# Tuning a minibinder against a bacterial nucleotidyltransferase domain

The target is a bacterial polymerase beta nucleotidyltransferase domain-containing protein: MQIRERDLKILQAIFSRFASVRRVLLFGSRATGTARRASDIDLAVVAPEMSPSEWTELAEQVEESSIIYRIDLVRLDTLPEGTLKEYILREGIPIYQAGES

The starting design is a 66-residue minibinder: SRSEEFAREFHYNQTILKLYRFLRDRLAAIPPGDPDDPETIRRRAAIASLERDIARYEGILAAMAQ

Predicted starting complex, target first:
């Protein structure tokens, strides 16, 4: 997993502010170890009860963070069933989990 | 605003298209297997499905850019 510990903690703090976020998975090149220096951070958010306005607020907080890399957020629960969703669920690395405490 | 909503939708669609392409390329990089092997058949079907998704999103983004 190719993500700076500092950036990981920033992301976890942001996600913890949203009770509707159940899980976040890191996928793509940073999950597979093929990331280049400027690679995007690809995150899949599991939040089946999140409203559209909460999604916008989450995306804004991530964009406004001090993380210097582009962060691509995908809402996994709205992605259609198919190859991409299956890939993310199979290959994604959990970086945040809530609702277990 | 409408301009912010448009920009968010455009960027989200770009992200989804990038991910379809990433996965299609990853599957296509796997060496061809036995054409009768169920895994080879499933992988070819997955690639074809991703190519349709790519074309669909390329069309969406092209229309948004007009």
């Amino acid at each position: 997993m190719q993500i700076r510990e500092r950036d990981l903690k920033i992301l976890q703090a942001i996600f913890s502010r949203f009770a509707s976020v159940r899980r976040v998975l890191l996928f793509g090149s940073r999950a597979t170890g093929t990331a280049r220096r400027a690679s995007d951070i690809d995150l899949a958010v599991v939040a089946p009860e999140m409203s559209p306005s909460e999604w916008t607020e989450l995306a804004e907080q991530v964009e406004e963070s001090s993380i210097i890399y582009r962060i691509d957020l995908v809402r996994l629960d709205t992605l259609p069933e198919g190859t991409l969703k299956e890939y993310i669920l199979r290959e994604g690395i959990p970086i945040y989990q809530a609702g277990e405490s | 605003s409408r301009s912010e909503e448009f920009a968010r939708e455009f960027h989200y669609n770009q992200t989804i298209l990038k991910l379809y392409r990433f996965l299609r390329d990853r599957l296509a990089a796997i060496p061809p297997g036995d054409p009768d092997d169920p895994e080879t058949i499933r992988r070819r079907a997955a690639i074809a499905s991703l190519e349709r998704d790519i074309a669909r999103y390329e069309g969406i983004l092209a229309a948004m850019a007009q």

The site combines an acidic cluster (target D40, D42 and D72) with a largely hydrophobic surface (target F27, V74, T83, L84 and Y87). The binder's first helix lies across both, while its second helix meets target T83.

All structures and binding outcomes here are computed rather than measured. Each design makes swaps in the reference, the best design so far, which is initially the starting sequence. Residues belong to the binder unless marked as the target's.

## The hydrophobic surface and its edges

The first design is L23F/R26T/A46L. L23 nestles against target T83, L84 and Y87, while R26 grazes target Y87 and E91, and A46 brushes target T83. Predicted affinity is far lower, and no reliable bound arrangement emerges. Larger side chains may crowd target T83, though no single swap can be blamed.

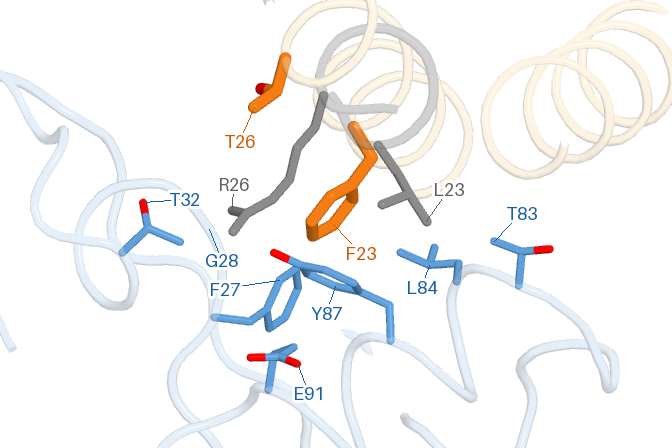
L23F and R26T are shown near target T83, L84, Y87 and E91, with old side chains in gray, new ones in orange and target residues in blue. Dashes in these pictures mark polar contacts in a single prediction; the description keeps to bonds found in a majority of the models.

R8Q/R26F/A46T changes R8, which rests on target T56, along with the lightly engaged R26 and A46. This is expected to be a much weaker binder. Q8 only skims target T56, and T46 stays marginal. F26 reaches target T32, L19 gains target D42 and F22 gains target S29. Losing arginine's reach or charge may outweigh these additions.

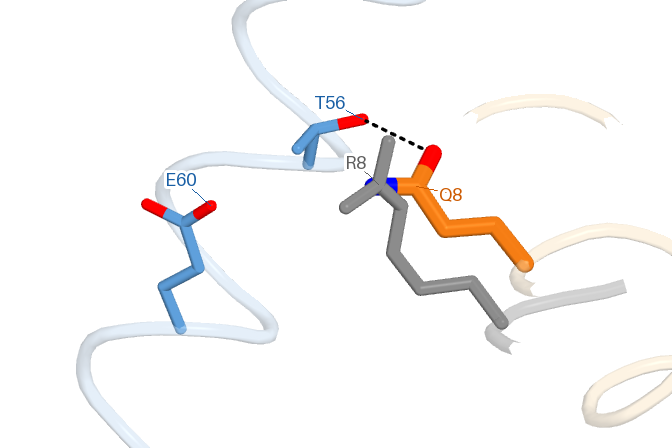
R8Q is shown beside target T56 and E60.

## The strand surface and the acidic cluster

In Y12R/K18Y/L50F, the original Y12 lies on target V74 and hydrogen-bonds to the backbone of target R75. K18 forms salt bridges with the acidic cluster, and L50 leans on target T83. The combination is predicted to weaken binding greatly. The binder cannot be placed with confidence, plausibly because aromatic packing and charge pairing are removed together.

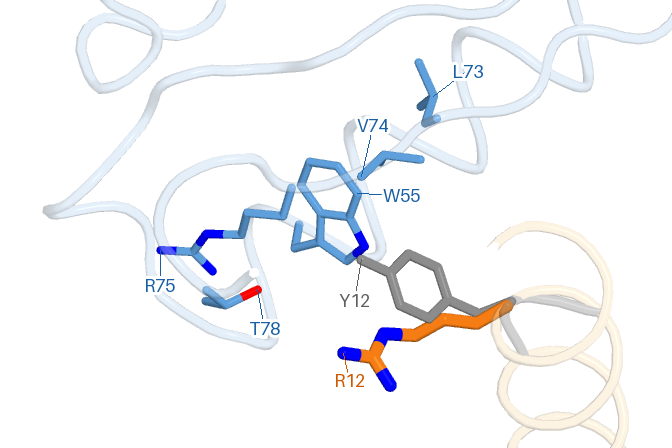
Y12R is overlaid on the reference pose near target W55, V74 and R75.

Y12F/R26Q/A46G removes the hydroxyl from the tyrosine at target V74 and R75, and alters the glancing contacts of R26 and A46. Predicted affinity falls sharply. Neither F12 nor G46 holds a lasting contact, and Q26 just reaches target T32. The hydroxyl's hydrogen bond may be what keeps the ring seated, although glycine could also destabilize the second helix.

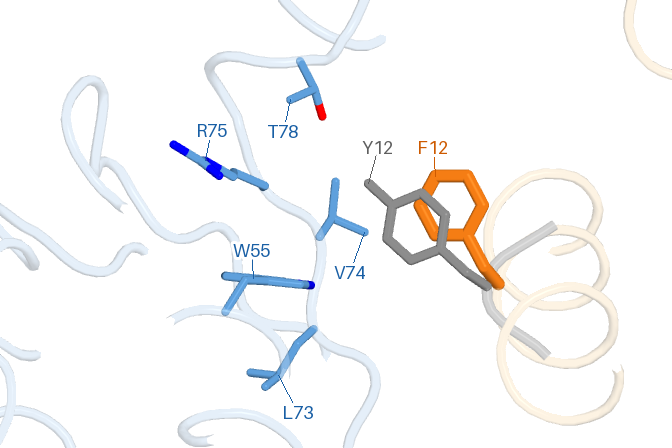
Y12F appears with target W55, V74 and R75.

K18R/L50Y keeps a positive charge facing the acidic cluster and replaces the leucine on target T83 with a ring. The design is predicted to bind far more weakly. R18 retains the salt bridges and Y50 still meets target T83, but L23 loses its contact there. Tyrosine may displace its neighbor, or arginine may fit the cluster less well.

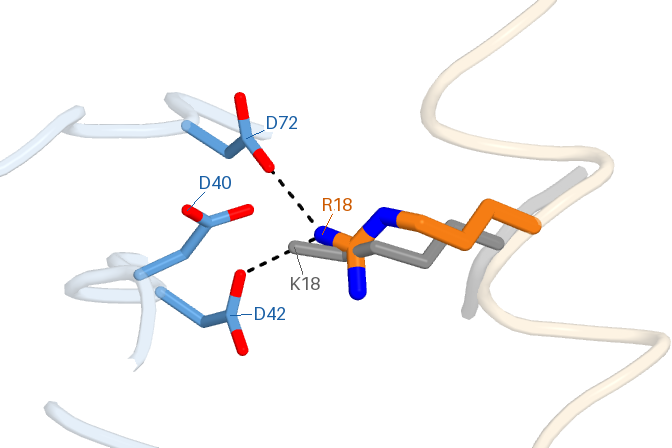
K18R faces target D40, D42 and D72.

T15D/K18E/R26Y replaces T15, which sits against target D72, together with the salt-bridging K18 and peripheral R26. A much weaker binder is expected. D15 puts a negative charge beside target D72, and E18 disengages. Repulsion probably overwhelms the new packing of Y26 on target T32, I16 on target L79 and F22 on target S29.

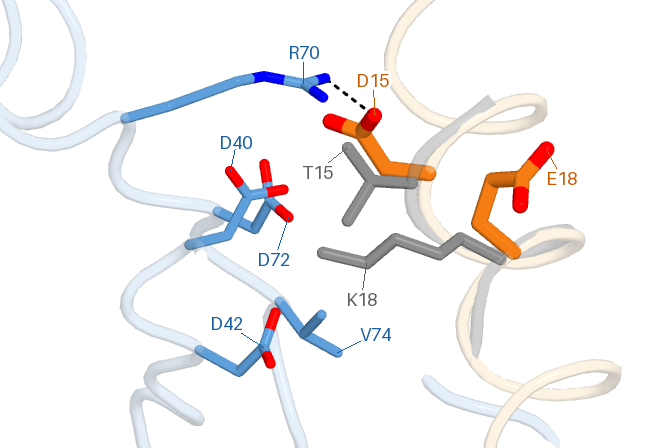
T15D and K18E are shown with target D40, D42, R70 and D72.

Y12A/L50F shrinks the tyrosine at target V74 and R75 and enlarges the leucine at target T83. These swaps are predicted to weaken binding severely, and they yield no dependable complex. Alanine supplies neither a ring nor a side-chain hydrogen bond, a likely cost, though F50 may contribute.

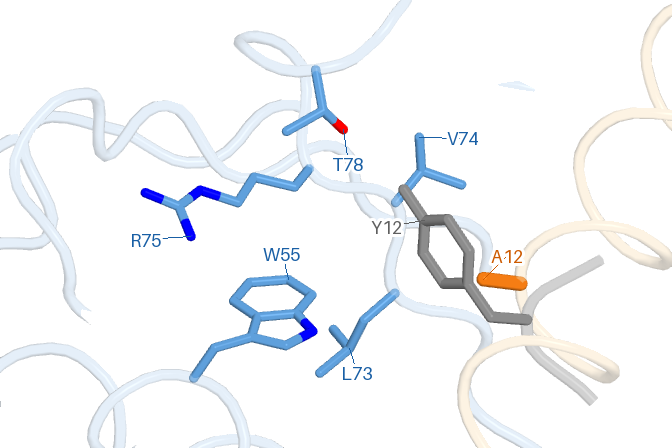
Y12A is drawn near target W55, V74 and R75.

## Around target L79, T83 and L84

L23I/A46V introduces beta-branched side chains where L23 meets target T83, L84 and Y87 and A46 brushes target T83. Predicted affinity is much lower. I23 keeps target L84 and Y87 but loses target T83, L19 loses target L84, and V46 remains marginal. Although F22 gains target S29 and R26 gains target T32, branching close to the backbone may spoil the helices' fit.

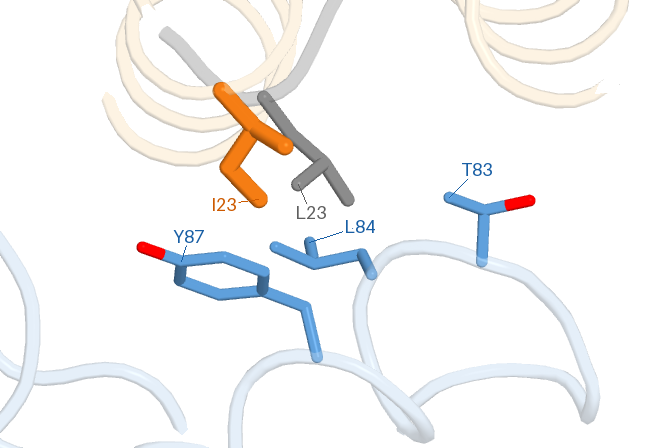
L23I sits beside target T83, L84 and Y87.

K18L/Y20K removes the charge paired with the acidic cluster and adds one where Y20 covers target L84. The pair is predicted to bind far more weakly, with no trustworthy placement on the target. Both swaps look mismatched: leucine cannot form salt bridges, and lysine brings charge to a nonpolar contact.

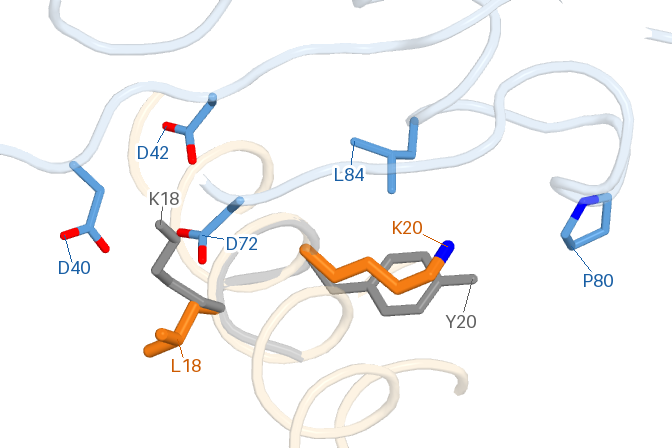
K18L and Y20K are overlaid on the reference pose near target D40, D42, D72 and L84.

I16V/R26F trims the isoleucine on target V74 and replaces the arginine grazing target Y87 and E91. This design is predicted to bind more tightly and becomes the reference, carrying both swaps forward. V16 lies against target L79 and F22 gains target S29, while F26 has no persistent partner. The smaller valine may let the helix settle better, but its effect is not isolated.

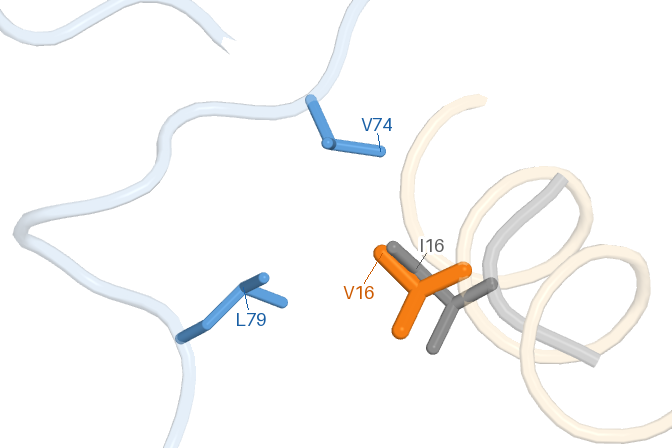
I16V is shown with target V74 and L79.

K18E/L19E/L23V alters the middle of the first helix. In the new reference, K18 pairs with target D40 and D72 near the like-charged target R70. L19 touches target F27, D42, V74 and L84, and L23 keeps its original partners. Predicted affinity drops steeply, and the binding mode is uncertain. The glutamates probably repel the acidic cluster, while valine may underfill leucine's space.

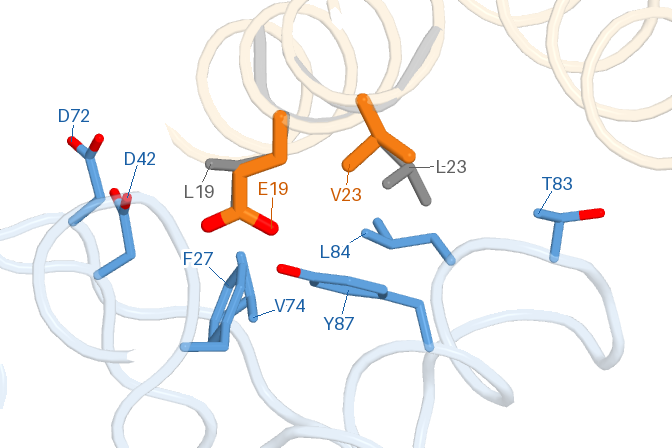
L19E and L23V are overlaid on the reference pose near target F27, D42, L84 and Y87.

L50I/R56L changes the second helix, where L50 rests on target T83 and R56 skims target P80. The result is expected to be a far weaker binder. I50 still contacts target T83, while L56 makes no stable contact. These small differences do not explain so large a loss.

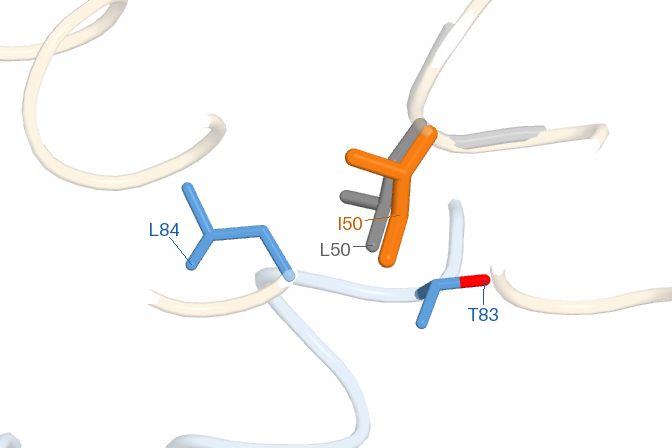
L50I appears beside target T83 and L84.

## The target G28 loop and neighboring helix

H11K/F22W/D34G involves H11, in slight contact with target R70; F22, lying on target G28 and S29; and D34, a loop residue without a regular target partner. Together the swaps are predicted to strengthen binding, and all three enter the reference. W22 spans target G28 and Y87, F26 gains target Y87, and K11 grazes target E63, although L19 loses target L84. The broader tryptophan ring may organize an aromatic cluster, but the other swaps also make the binder more positive, which could suit this acidic site.

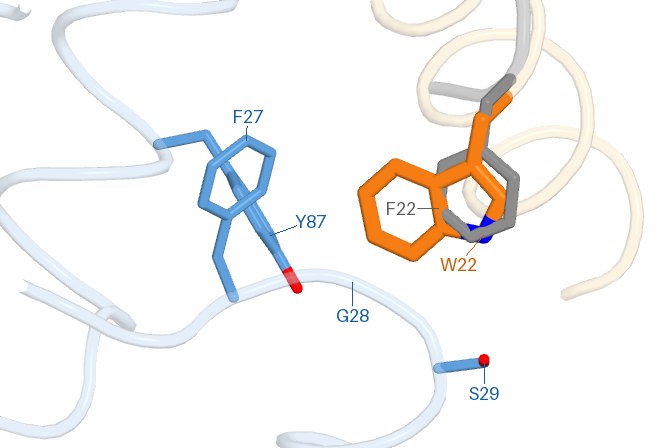
F22W is shown with target F27, G28, S29 and Y87.

S49V/L50D/Y57F replaces S49, hydrogen-bonded to target T83; L50, resting on the same threonine; and Y57, just touching target P80. Predicted affinity is far lower. V49 loses the hydrogen bond, though D50 stays against target T83, the A46 backbone bonds to that residue, and F57 settles on target P80. Partly burying aspartate's charge may cost more than these gains return.

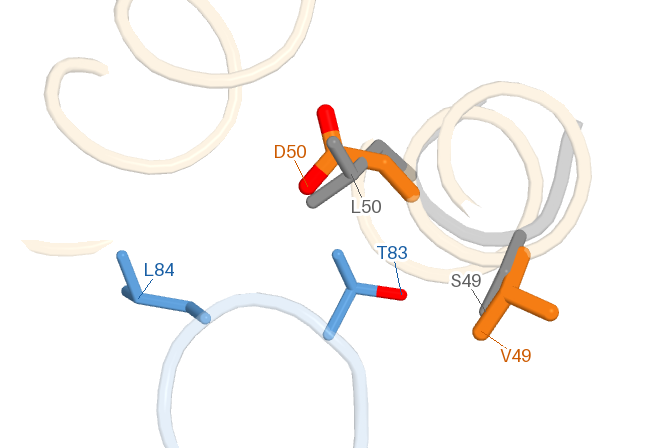
L50D and S49V are drawn near target T83 and L84.

V16S/W22Y/S49N changes the valine on target L79, the tryptophan across target G28 and Y87, and the serine bonded to target T83. The design is predicted to bind much more weakly. No convincing complex forms in the model, perhaps because serine and tyrosine offer less nonpolar surface than the residues they replace.

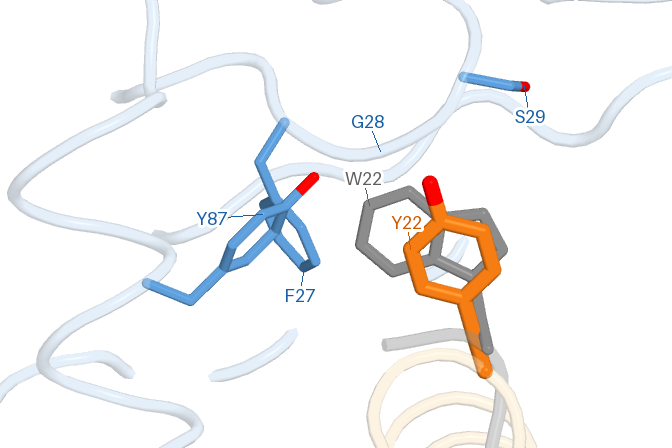
W22Y appears near target G28, S29 and Y87.

## The center of the first helix

V16Y/W22L adds bulk at the contact with target L79 and removes the ring spanning target G28 and Y87. This is predicted to weaken binding greatly, leaving the binder's position unresolved. Tyrosine may be too large for valine's space, and leucine too small for tryptophan's.

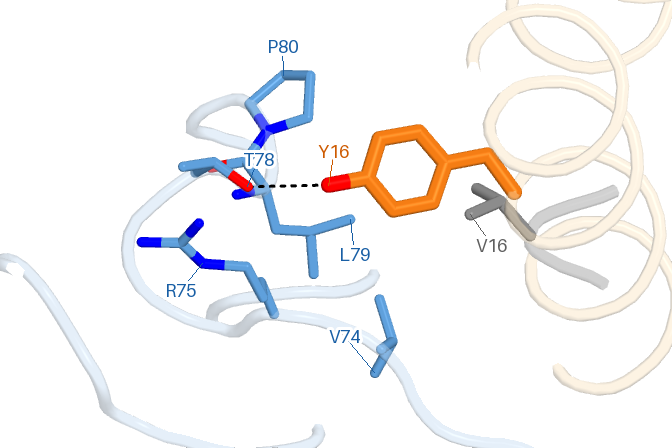
V16Y is shown with target V74, T78, L79 and P80.

V16A/K18D/L23F alters V16 on target L79, K18 at target D40 and D72, and L23 against target T83, L84 and Y87. A far weaker binder is expected. A16 and D18 disengage, and Y12 loses target W55, V74 and R75. F23 keeps leucine's partners, while L19 gains target L84 and A46 gains target T83. Charge reversal and reduced packing may lift the stretch of helix around Y12.

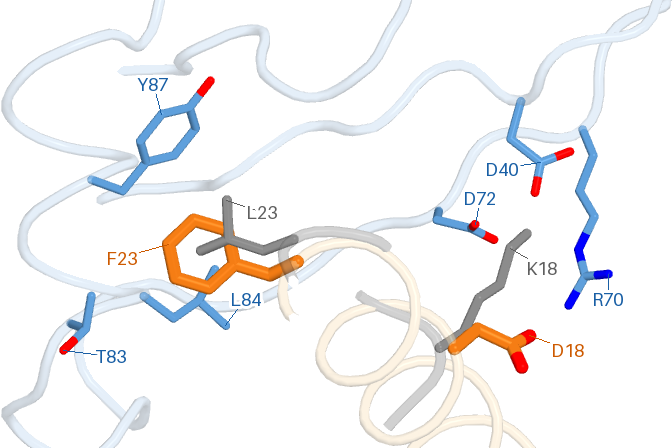
L23F and K18D are shown with target D40, D72, T83, L84 and Y87.

V16A/L19V shortens V16, on target L79, and L19, on target F27, D42 and V74. Predicted affinity is lower, though the drop is less severe than the other losses. A16 has no lasting contact, V19 trades target D42 for target L84, and W22 gains target T32. The smaller side chains probably preserve the nonpolar match but fill the interface less completely.

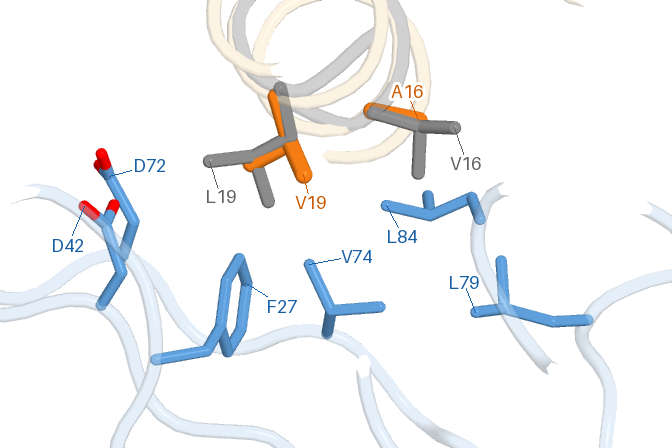
L19V and V16A are drawn with target F27, D42, V74, L79 and L84.

## The interface as a whole

The best design carries H11K/I16V/F22W/R26F/D34G and is predicted to bind far more tightly than the start, with a confidently modelled interface. Its sequence is: SRSEEFAREFKYNQTVLKLYRWLRDFLAAIPPGGPDDPETIRRRAAIASLERDIARYEGILAAMAQ

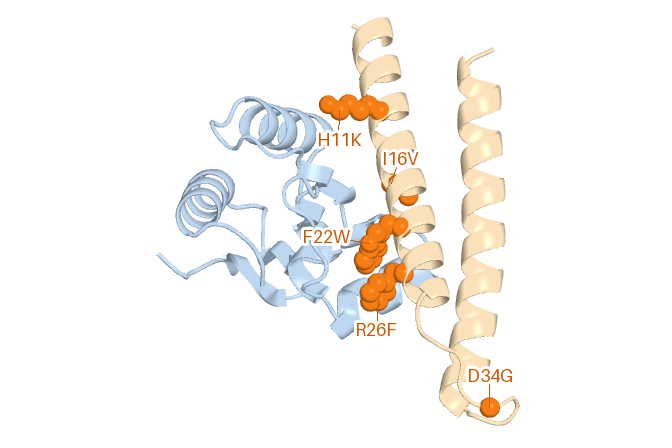
The whole final complex shows the target in pale blue, the binder in pale orange and the side chains that differ from the start as orange spheres.

Because every design combines swaps, preferences at single positions are inferences. The predictions favor lysine at binder position 18, paired with target D40 and D72, and a neutral threonine at 15. They also favor tyrosine at 12, whose ring meets target W55 and V74 and whose hydroxyl can bond to the backbone of target R75.

Across the hydrophobic surface, the predictions favor closely sized side chains: valine at 16 against target L79, leucine at 19 against target F27 and V74, tyrosine at 20 on target L84, and leucines at 23 and 50 around target T83, with serine at 49 supplying a hydrogen bond. Large aromatics at 22 and 26 appear to suit the surface around target Y87.

The predictions argue against acidic residues at 15, 18, 19 or 50, against removing the Y12 hydroxyl, and against moving position 16 to a very small or bulky residue. Even conservative swaps at 18, 23 and 50 occur only in designs with much lower predicted affinity, so this target seems to want matching shape as well as matching charge.